# Changing an antibody Fv against the PpiC domain of mouse Pin1

The surface this Fv covered on mouse Pin1 (peptidyl-prolyl cis-trans isomerase NIMA-interacting 1) comprised an acidic loop, the flanking helices with their exposed hydrophobic side chains, and the edge of another loop.

Target PpiC domain: PAKVRCSHLLVKHSQSRRPSSWRQEKITRSKEEALELINGYIQKIKSGEEDFESLASQFSDCSSAKARGDLGPFSRGQMQKPFEDASFALRTGEMSGPVFTDSGIHIILRTE

Starting Fv: VH: EVTLKESGPALVKPTQTLTLTCTFSGFSRDTSRLVFGWIRQPPGKALEWLANIYLEDEKKYNPSLKNRLTISKDTSKNQVVLTMTNMDPVDTATYYCARIKLLAFLVWGQGTMVTVSS VL: DIQMTQSPSSLSASVGDRVTITCLASEDIYPMLAWYQQKPGKAPKLLIYAASRLYSGVPSRFSGSGSGTDYTLTISSLQPEDFATYYCQQSRSTSPTFGGGTKVEIK

A model of the two together, with the target as the first chain:
């Protein structure tokens, strides 16, 4: 497709490009701890204990948390390459595993 | 606005198996994605988690009771069922079912009191 | 198995007092913590989820805070209807556990 629409949940770590967020002025967790968190969130979504959008609004380190993780539609060339590649590989309604970028570790849900 | 109601025997003899049924209703959406748990409370004591049933029929049990508990869900009947084997007087408690959302026990039934005695 | 230690086990306070209840988790629960209110003879009701988020319809005098292993429920101005037992509960693991409860009595 020429465009996809995705939501994401981002967990930052101390090696992130900007290790701060609306949730936490200084993010000190390690990359390994961030991955553990991401895997935990994936488990909570798969178990049904919470849905993706609700977890994104509660726990994402991206400002898109205020929009339940929604990033709106985008084309290739607009996002970091690992994020782009993962997003365009998803079918509508499909959720990614952990995706690593300079921003941190993401879970991506394709909504369109 | 899911509502929950527990049903089962009020009195059980030691060594018997308890079967409790939680009937859920009042929903307007796909019930196959509803997630549930059971919690009990002995008179005057704290809440104790028993079992959860998650999506894809994944089940988790309180480790101290896991050999005695079985949880199942039948969405065609709108029911979640708990069985607990080898009942003992210390198992006397109010038993609650609850719907899980928000990483919490969001909606609780009214509870059903089960007394275990001769 | 994540253990939750709740304190105090009981307290008495006057209408209008600020009341604080604490829960300590045996390990980091990444603010995956809920607080419940239970009145005598009734099922528990959810007050707070994700450690600090007020559930719909809960009065704003209730608040939650904390991170890591240390969590607090605060009632900023105790009301007569707040007589109840309060429980914390972690949902970090797929095997949740409750605190031992705090009974709040109004003088």
């Amino acid at each position: 497709p020429a465009k996809v629409r995705c939501s994401h949940l981002l967990v930052k770590h101390s090696q992130s490009r900007r290790p701060s967020s609306w949730r936490q002025e200084k993010i000190t967790r390690s990359k390994e701890e961030a991955l553990e968190l991401i895997n935990g969130y994936i488990q909570k979504i798969k178990s049904g204990e919470e849905d993706f959008e609700s977890l994104a609004s509660q726990f994402s380190d991206c400002s898109s948390a205020k929009a339940r993780g929604d990033l709106g539609p985008f084309s290739r060339g607009q996002m970091q390459k690992p994020f782009e590649d993962a997003s365009f590989a998803l079918r509508t309604g499909e959720m990614s595993g952990p995706v690593f970028t300079d921003s941190g570790i993401h879970i991506i849900l394709r909504t369109e | 606005e899911v509502t929950l109601k527990e049903s089962g025997p009020a009195l059980v003899k030691p060594t018997q198996t308890l079967t409790l049924t939680c009937t859920f209703s009042g929903f307007s959406r796909d019930t196959s994605r509803l997630v549930f748990g059971w919690i009990r409370q002995p008179p005057g004591k704290a809440l104790e988690w028993l079992a959860n049933i998650y999506l894809e029929d994944e089940k988790k049990y309180n480790p101290s009771l896991k050999n005695r508990l079985t949880i199942s869900k039948d969405t065609s009947k709108n029911q979640v069922v708990l069985t607990m084997t080898n009942m003992d007087p210390v198992d006397t408690a109010t038993y609650y079912c609850a719907r899980i959302k928000l990483l919490a026990f969001l909606v609780w039934g009214q509870g059903t009191m089960v007394t275990v005695s001769s | 198995d994540i253990q939750m230690t709740q304190s105090p086990s009981s307290l008495s306070a006057s209408v209008g007092d600020r009341v604080t209840i604490t829960c300590l988790a045996s390990e980091d629960i990444y603010p995956m913590l809920a607080w419940y209110q239970q009145k005598p003879g009734k099922a528990p009701k959810l007050l707070i989820y994700a450690a600090s988020r007020l559930y719909s319809g809960v009065p704003s005098r209730f608040s939650g805070s904390g991170s890591g292993t240390d969590y607090t429920l605060t009632i900023s101005s105790l009301q007569p209807e707040d007589f109840a037992t309060y429980y914390c509960q972690q949902s970090r693991s797929t095997s949740p556990t409750f605190g031992g409860g705090t009974k709040v009595e109004i003088k």

All structures here were predicted, and every verdict on binding was computed from them rather than measured. Binder residues are marked VH or VL, and unmarked residues are the target's. Numbering runs sequentially along each chain.

Initially, CDR-H2 and CDR-H3 covered the loop from Ser47 to Asp51, with VH Leu103 reaching Lys44, Leu55 and Phe59. VL lay across the helices. Each step started from the best design so far, and its changes were carried forward only where stated.

## Step 1: VH Y54F and VL S52D

VH Y54F with VL S52D left predicted affinity about the same. Without its hydroxyl, the ring still rested against Ser47 and Glu49, while VL Asp52, like the serine, found no lasting partner.

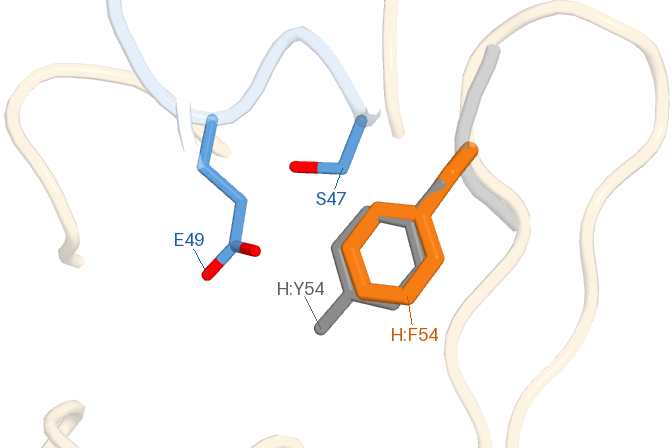
VH Y54F beside Ser47 and Glu49, with the old side chain gray, the new one orange and target residues blue. Only one of the repeated predictions is pictured each time, with dashes for its possible hydrogen bonds; the text follows the consensus of the predictions, so the two can differ.

## Step 2: VH Y54F and VL P31F

Pairing VH Y54F with VL P31F improved the modelled interface slightly, and both were kept. VL Pro31 had only grazed Phe59, whereas phenylalanine lay against Arg23, Gln24 and Phe59. VH Phe54 kept the tyrosine's contacts. The larger ring in VL plausibly buried more surface, though it was not tested alone.

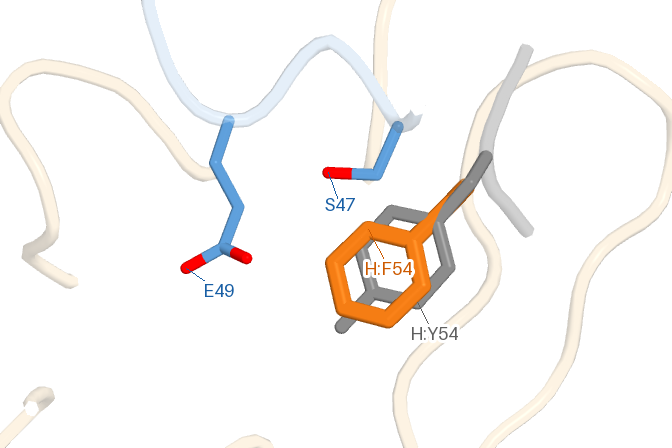
VH Y54F with target Ser47 and Glu49.

## Step 3: VL Y30Q/M32Y

Predicted affinity hardly moved with VL Y30Q/M32Y. VL Gln30 met Leu37 as the tyrosine had. VL Tyr32 retained the methionine's contacts with Tyr41 and Lys44 but lost Phe59. CDR-H3 regained backbone hydrogen bonds to Glu49, perhaps offsetting the lost packing.

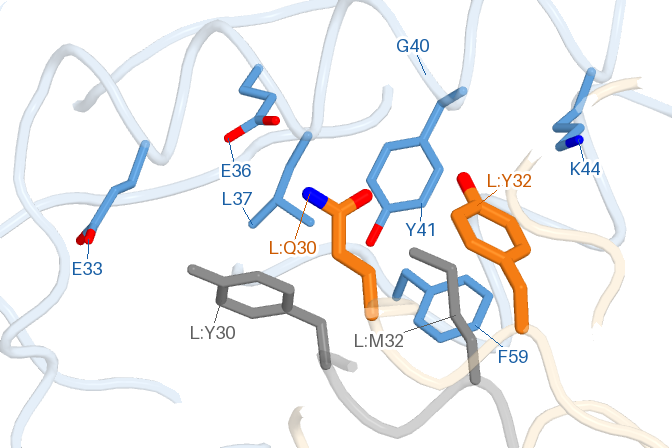
VL Y30Q/M32Y near target Leu37, Tyr41, Lys44 and Phe59.

## Step 4: VH L55R/E56Q and VL S52D/P96R

With VH L55R/E56Q and VL S52D/P96R, predicted affinity rose, making this the best design so far. VH Leu55 had sat against Ser47 and Gly48; arginine formed a salt bridge with Glu50 and hydrogen-bonded to the Gly48 backbone. At previously idle positions, VH Gln56 also bonded to that backbone, VL Asp52 brushed Arg23, and VL Arg96 paired with Glu49, albeit near the positive Lys44. Together, the changes probably complemented the acidic loop better.

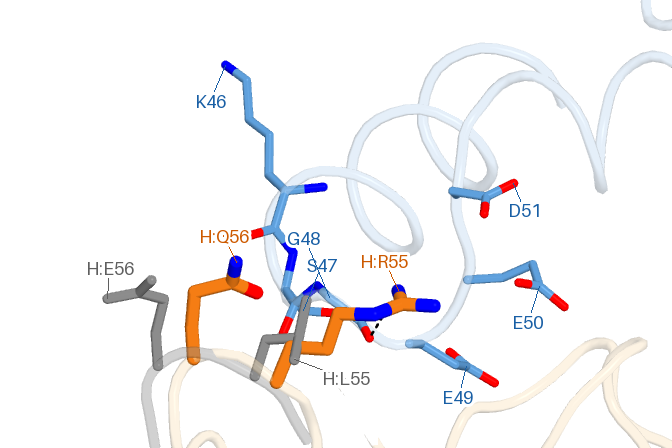
VH L55R/E56Q along target Lys46 to Asp51, with the old binder laid onto the new pose.

## Step 5: VH R55I/Q56D and VL F31P/D52N

Predicted affinity fell sharply with VH R55I/Q56D and VL F31P/D52N. VH Ile55 lay along Lys46 to Gly48 but could not replace the Glu50 salt bridge, and VH Asp56 lost the bond to Gly48. VL Pro31 only skimmed Arg23 and Phe59, and VL Asn52 left Arg23. Losses on both chains may have added up.

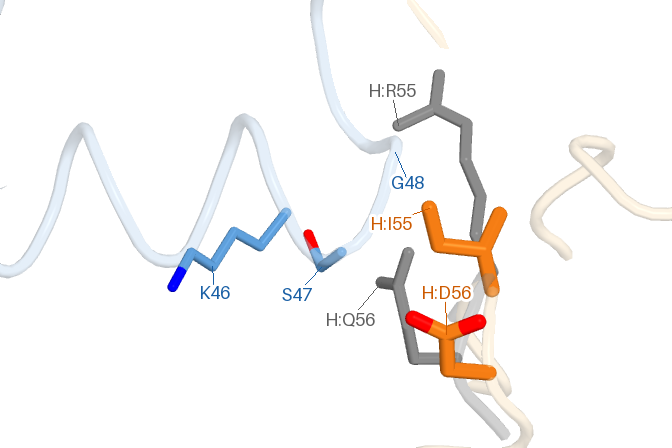
VH R55I/Q56D by target Lys46, Ser47 and Gly48, with the old binder superimposed on the new pose.

## Step 6: VL F31I/M32S/S93G/T94N

The modelled interface deteriorated greatly under VL F31I/M32S/S93G/T94N. VL Ile31 held Arg23 and Phe59 but missed Gln24, and VL Ser32 gave up the methionine's packing against Tyr41 and Phe59. VL Gly93 gained a backbone hydrogen bond to Lys44, while VL Asn94 stayed marginal. The smaller side chains likely left the aromatic patch poorly covered.

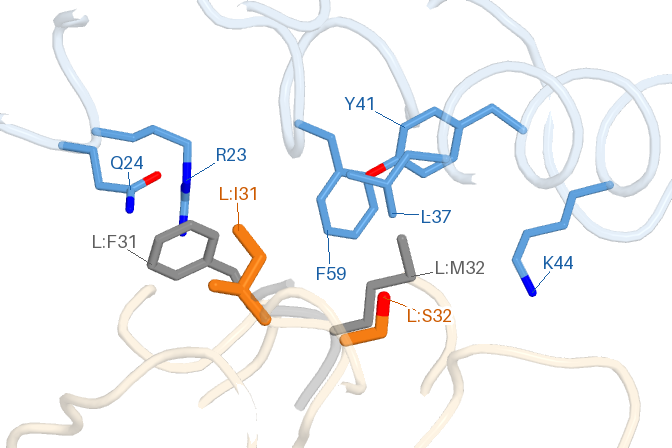
VL F31I/M32S facing target Arg23, Gln24, Tyr41 and Phe59.

## Step 7: VH F54Y/R55G

VH F54Y/R55G was expected to hurt binding. VH Tyr54 kept Ser47 and Glu49 but not Gly48. VH Gly55, having no side chain, lost the arginine's salt bridge to Glu50 and its hydrogen bond to Gly48, which may have loosened the hold on the loop.

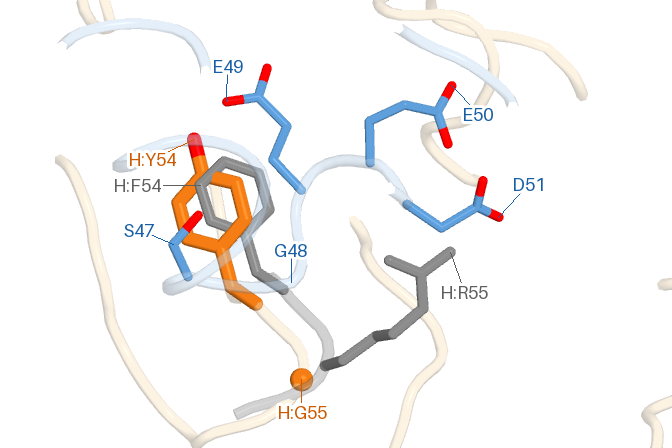
VH F54Y/R55G along target Ser47 to Asp51.

## Step 8: VH L103N and VL F31Y

Predicted affinity was lower for VH L103N with VL F31Y. VH Leu103 had nestled among Lys44, Glu49, Glu50, Leu55 and Phe59; asparagine offered just a backbone hydrogen bond to Glu50. VL Tyr31 preserved the ring's contacts and added a hydrogen bond to Gln24, apparently too little to repay the lost hydrophobic packing.

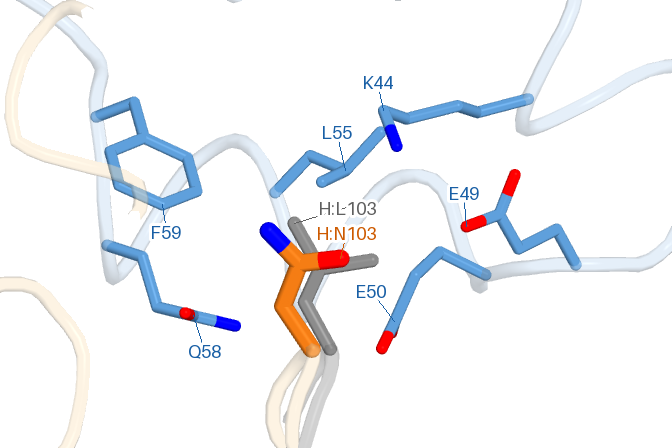
VH L103N among target Lys44, Glu49, Glu50, Leu55 and Phe59.

## Step 9: VH Q56M and VL F31P

Combining VH Q56M and VL F31P lowered predicted affinity. VH Met56 leaned on Ser47 in place of the glutamine's hydrogen bond to Gly48. VL Pro31 again surrendered the ring's close fit with Arg23, Gln24 and Phe59. Either loss could have contributed.

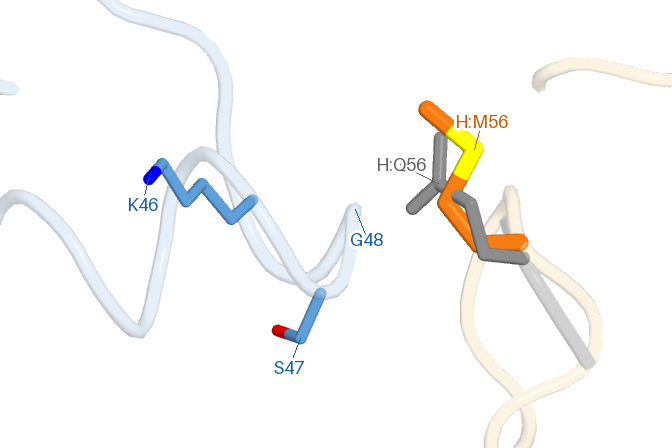
VH Q56M next to target Lys46, Ser47 and Gly48.

## Step 10: VL Y49T/A50Y

After VL Y49T/A50Y, the modelled interface deteriorated. Framework residue VL Tyr49 had rested on Gln58, which threonine did not reach. VL Tyr50 kept the alanine's contacts and added a hydrogen bond to Glu50. Contacts around VH Arg55 also rearranged, so the cost may not have been purely local.

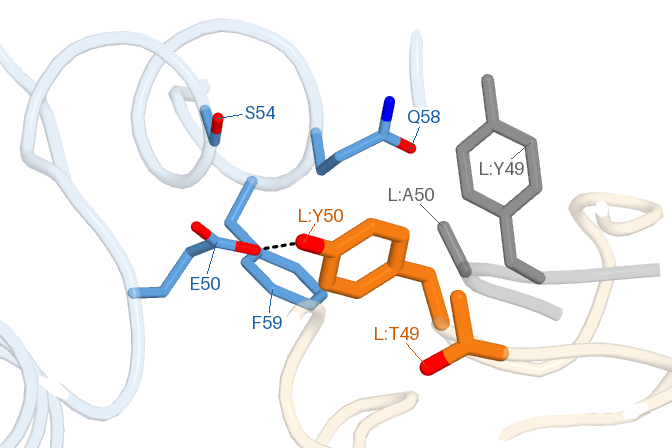
VL Y49T/A50Y near target Glu50, Ser54, Gln58 and Phe59.

## Step 11: VH F54Y and VL R96P

VH F54Y with VL R96P made little difference to predicted affinity. VH Tyr54 lost touch with Gly48, and VL Pro96 removed both the Glu49 salt bridge and the like-charge approach to Lys44. That attraction and repulsion may have roughly cancelled.

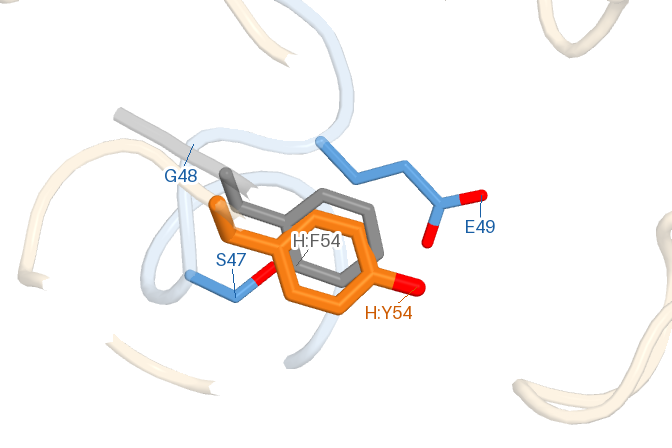
VH F54Y beside target Ser47, Gly48 and Glu49.

## Step 12: VH R33K/R55G/Q56E and VL F31I

Predicted affinity dropped with VH R33K/R55G/Q56E and VL F31I. VH Gly55 and VH Glu56 bonded to the loop through their backbones, but the Glu50 salt bridge was gone, and VH Lys33 scarcely reached Gly48. VL Ile31 lost Gln24. A more negative CDR-H2 probably suited the acidic loop poorly, though no change was isolated.

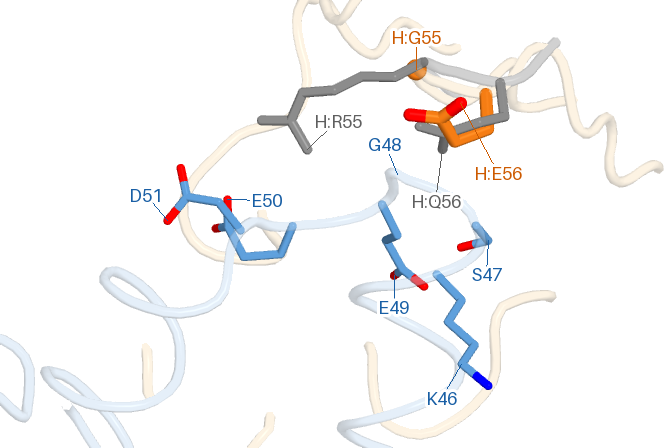
VH R55G/Q56E along target Lys46 to Asp51.

## Step 13: VH E58N and VL S95A

VH E58N with VL S95A was expected to help slightly, and both were carried forward. VH Asn58 stayed against Ser47 and added a hydrogen bond to its backbone; an amide can donate such a bond, unlike a charged glutamate. VL position 95 made no stable contact before or after.

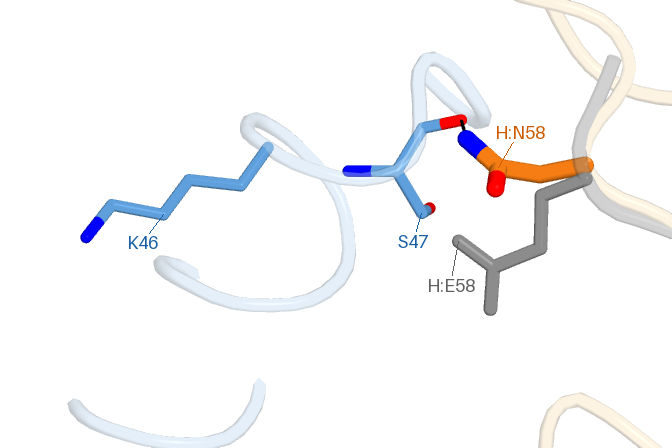
VH E58N with target Lys46 and Ser47.

## Step 14: VL Y30M/R53T

For VL Y30M/R53T, predicted affinity was lower. VL Met30 still met Leu37, but VL Thr53 lost the arginine's hydrogen bond to the Ser57 backbone, and VL Phe31 slipped off Phe59. Removing a positive charge near Arg23 apparently did not compensate.

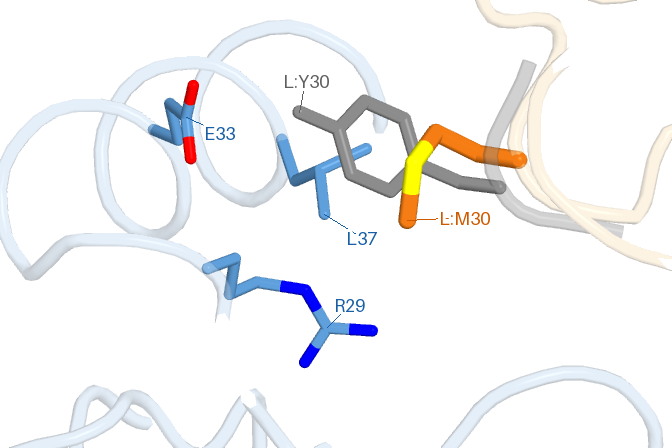
VL Y30M near target Arg29, Glu33 and Leu37.

## Step 15: VH F36L/R55G and VL D52S/T94N

The modelled interface deteriorated with VH F36L/R55G and VL D52S/T94N. In the best design so far, VH Arg55 now paired with Asp51, and VL Asp52 with Arg23. Both salt bridges vanished, a plausible cause. VH Leu36 remained off the target and VL Asn94 at its fringe.

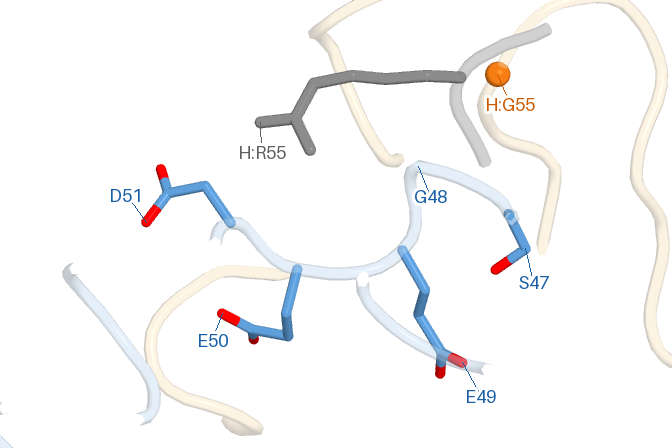
VH R55G along target Ser47 to Asp51.

## Step 16: VH F54R/L102Y and VL D52Y/S91E

VH F54R/L102Y with VL D52Y/S91E gave much lower predicted affinity. VH Arg54 gained a salt bridge to Glu49, and VH Tyr102 kept the backbone bond to Glu50. VL Glu91 paired with Lys44 but sat near the negative Glu49, while VL Tyr52 lost the Arg23 salt bridge. The new charge pairs may have been outweighed by these costs and by CDR-H2 losing hydrogen bonds to the loop.

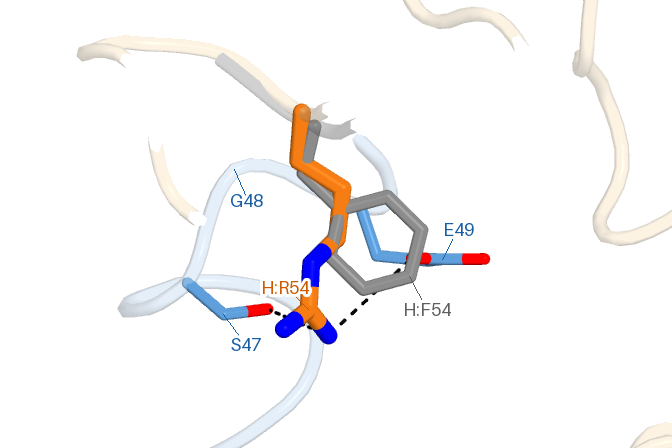
VH F54R beside target Ser47, Gly48 and Glu49.

## The resulting design

The overall best came from step 13, with far higher predicted affinity than the start and a confidently modelled interface. It carried VH Y54F/L55R/E56Q/E58N and VL P31F/S52D/S95A/P96R.

Final Fv: VH: EVTLKESGPALVKPTQTLTLTCTFSGFSRDTSRLVFGWIRQPPGKALEWLANIFRQDNKKYNPSLKNRLTISKDTSKNQVVLTMTNMDPVDTATYYCARIKLLAFLVWGQGTMVTVSS VL: DIQMTQSPSSLSASVGDRVTITCLASEDIYFMLAWYQQKPGKAPKLLIYAADRLYSGVPSRFSGSGSGTDYTLTISSLQPEDFATYYCQQSRSTARTFGGGTKVEIK

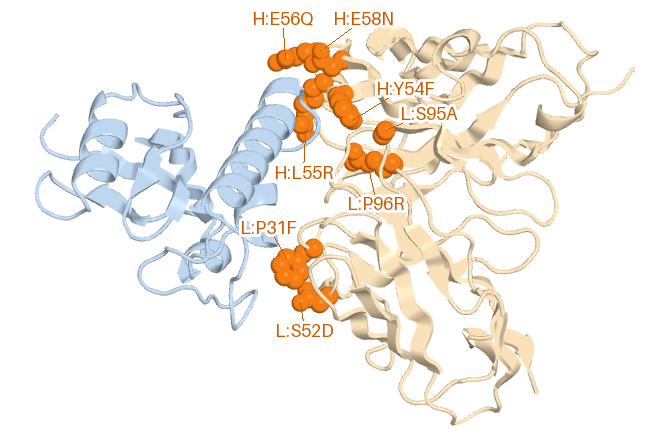
The final complex, with the target pale blue, the binder pale orange and changed side chains as orange spheres.

## What this target wants

Since changes came in groups, these preferences are inferences. At the acidic loop, the predictions favored positive charge and hydrogen-bond donors: VH Arg55, supported by amides at VH 56 and 58. Around Tyr41, Leu55 and Phe59, they favored substantial hydrophobic side chains, namely VH Leu103, VL Phe31 and VL Met32. At the rim, they favored keeping VL Tyr49 on Gln58, VL Asp52 by Arg23 and VL Arg53 by Ser57.

Either phenylalanine or tyrosine seemed acceptable at VH 54, and VL Arg96 looked dispensable. The predictions disfavored designs with glycine at VH 55, a return to an acid at VH 56 or to proline at VL 31, or small polar residues at VH 103 or VL 32. Adding a salt bridge to Lys44 or Glu49 was no sure gain, perhaps because a charge that attracts one can repel the other.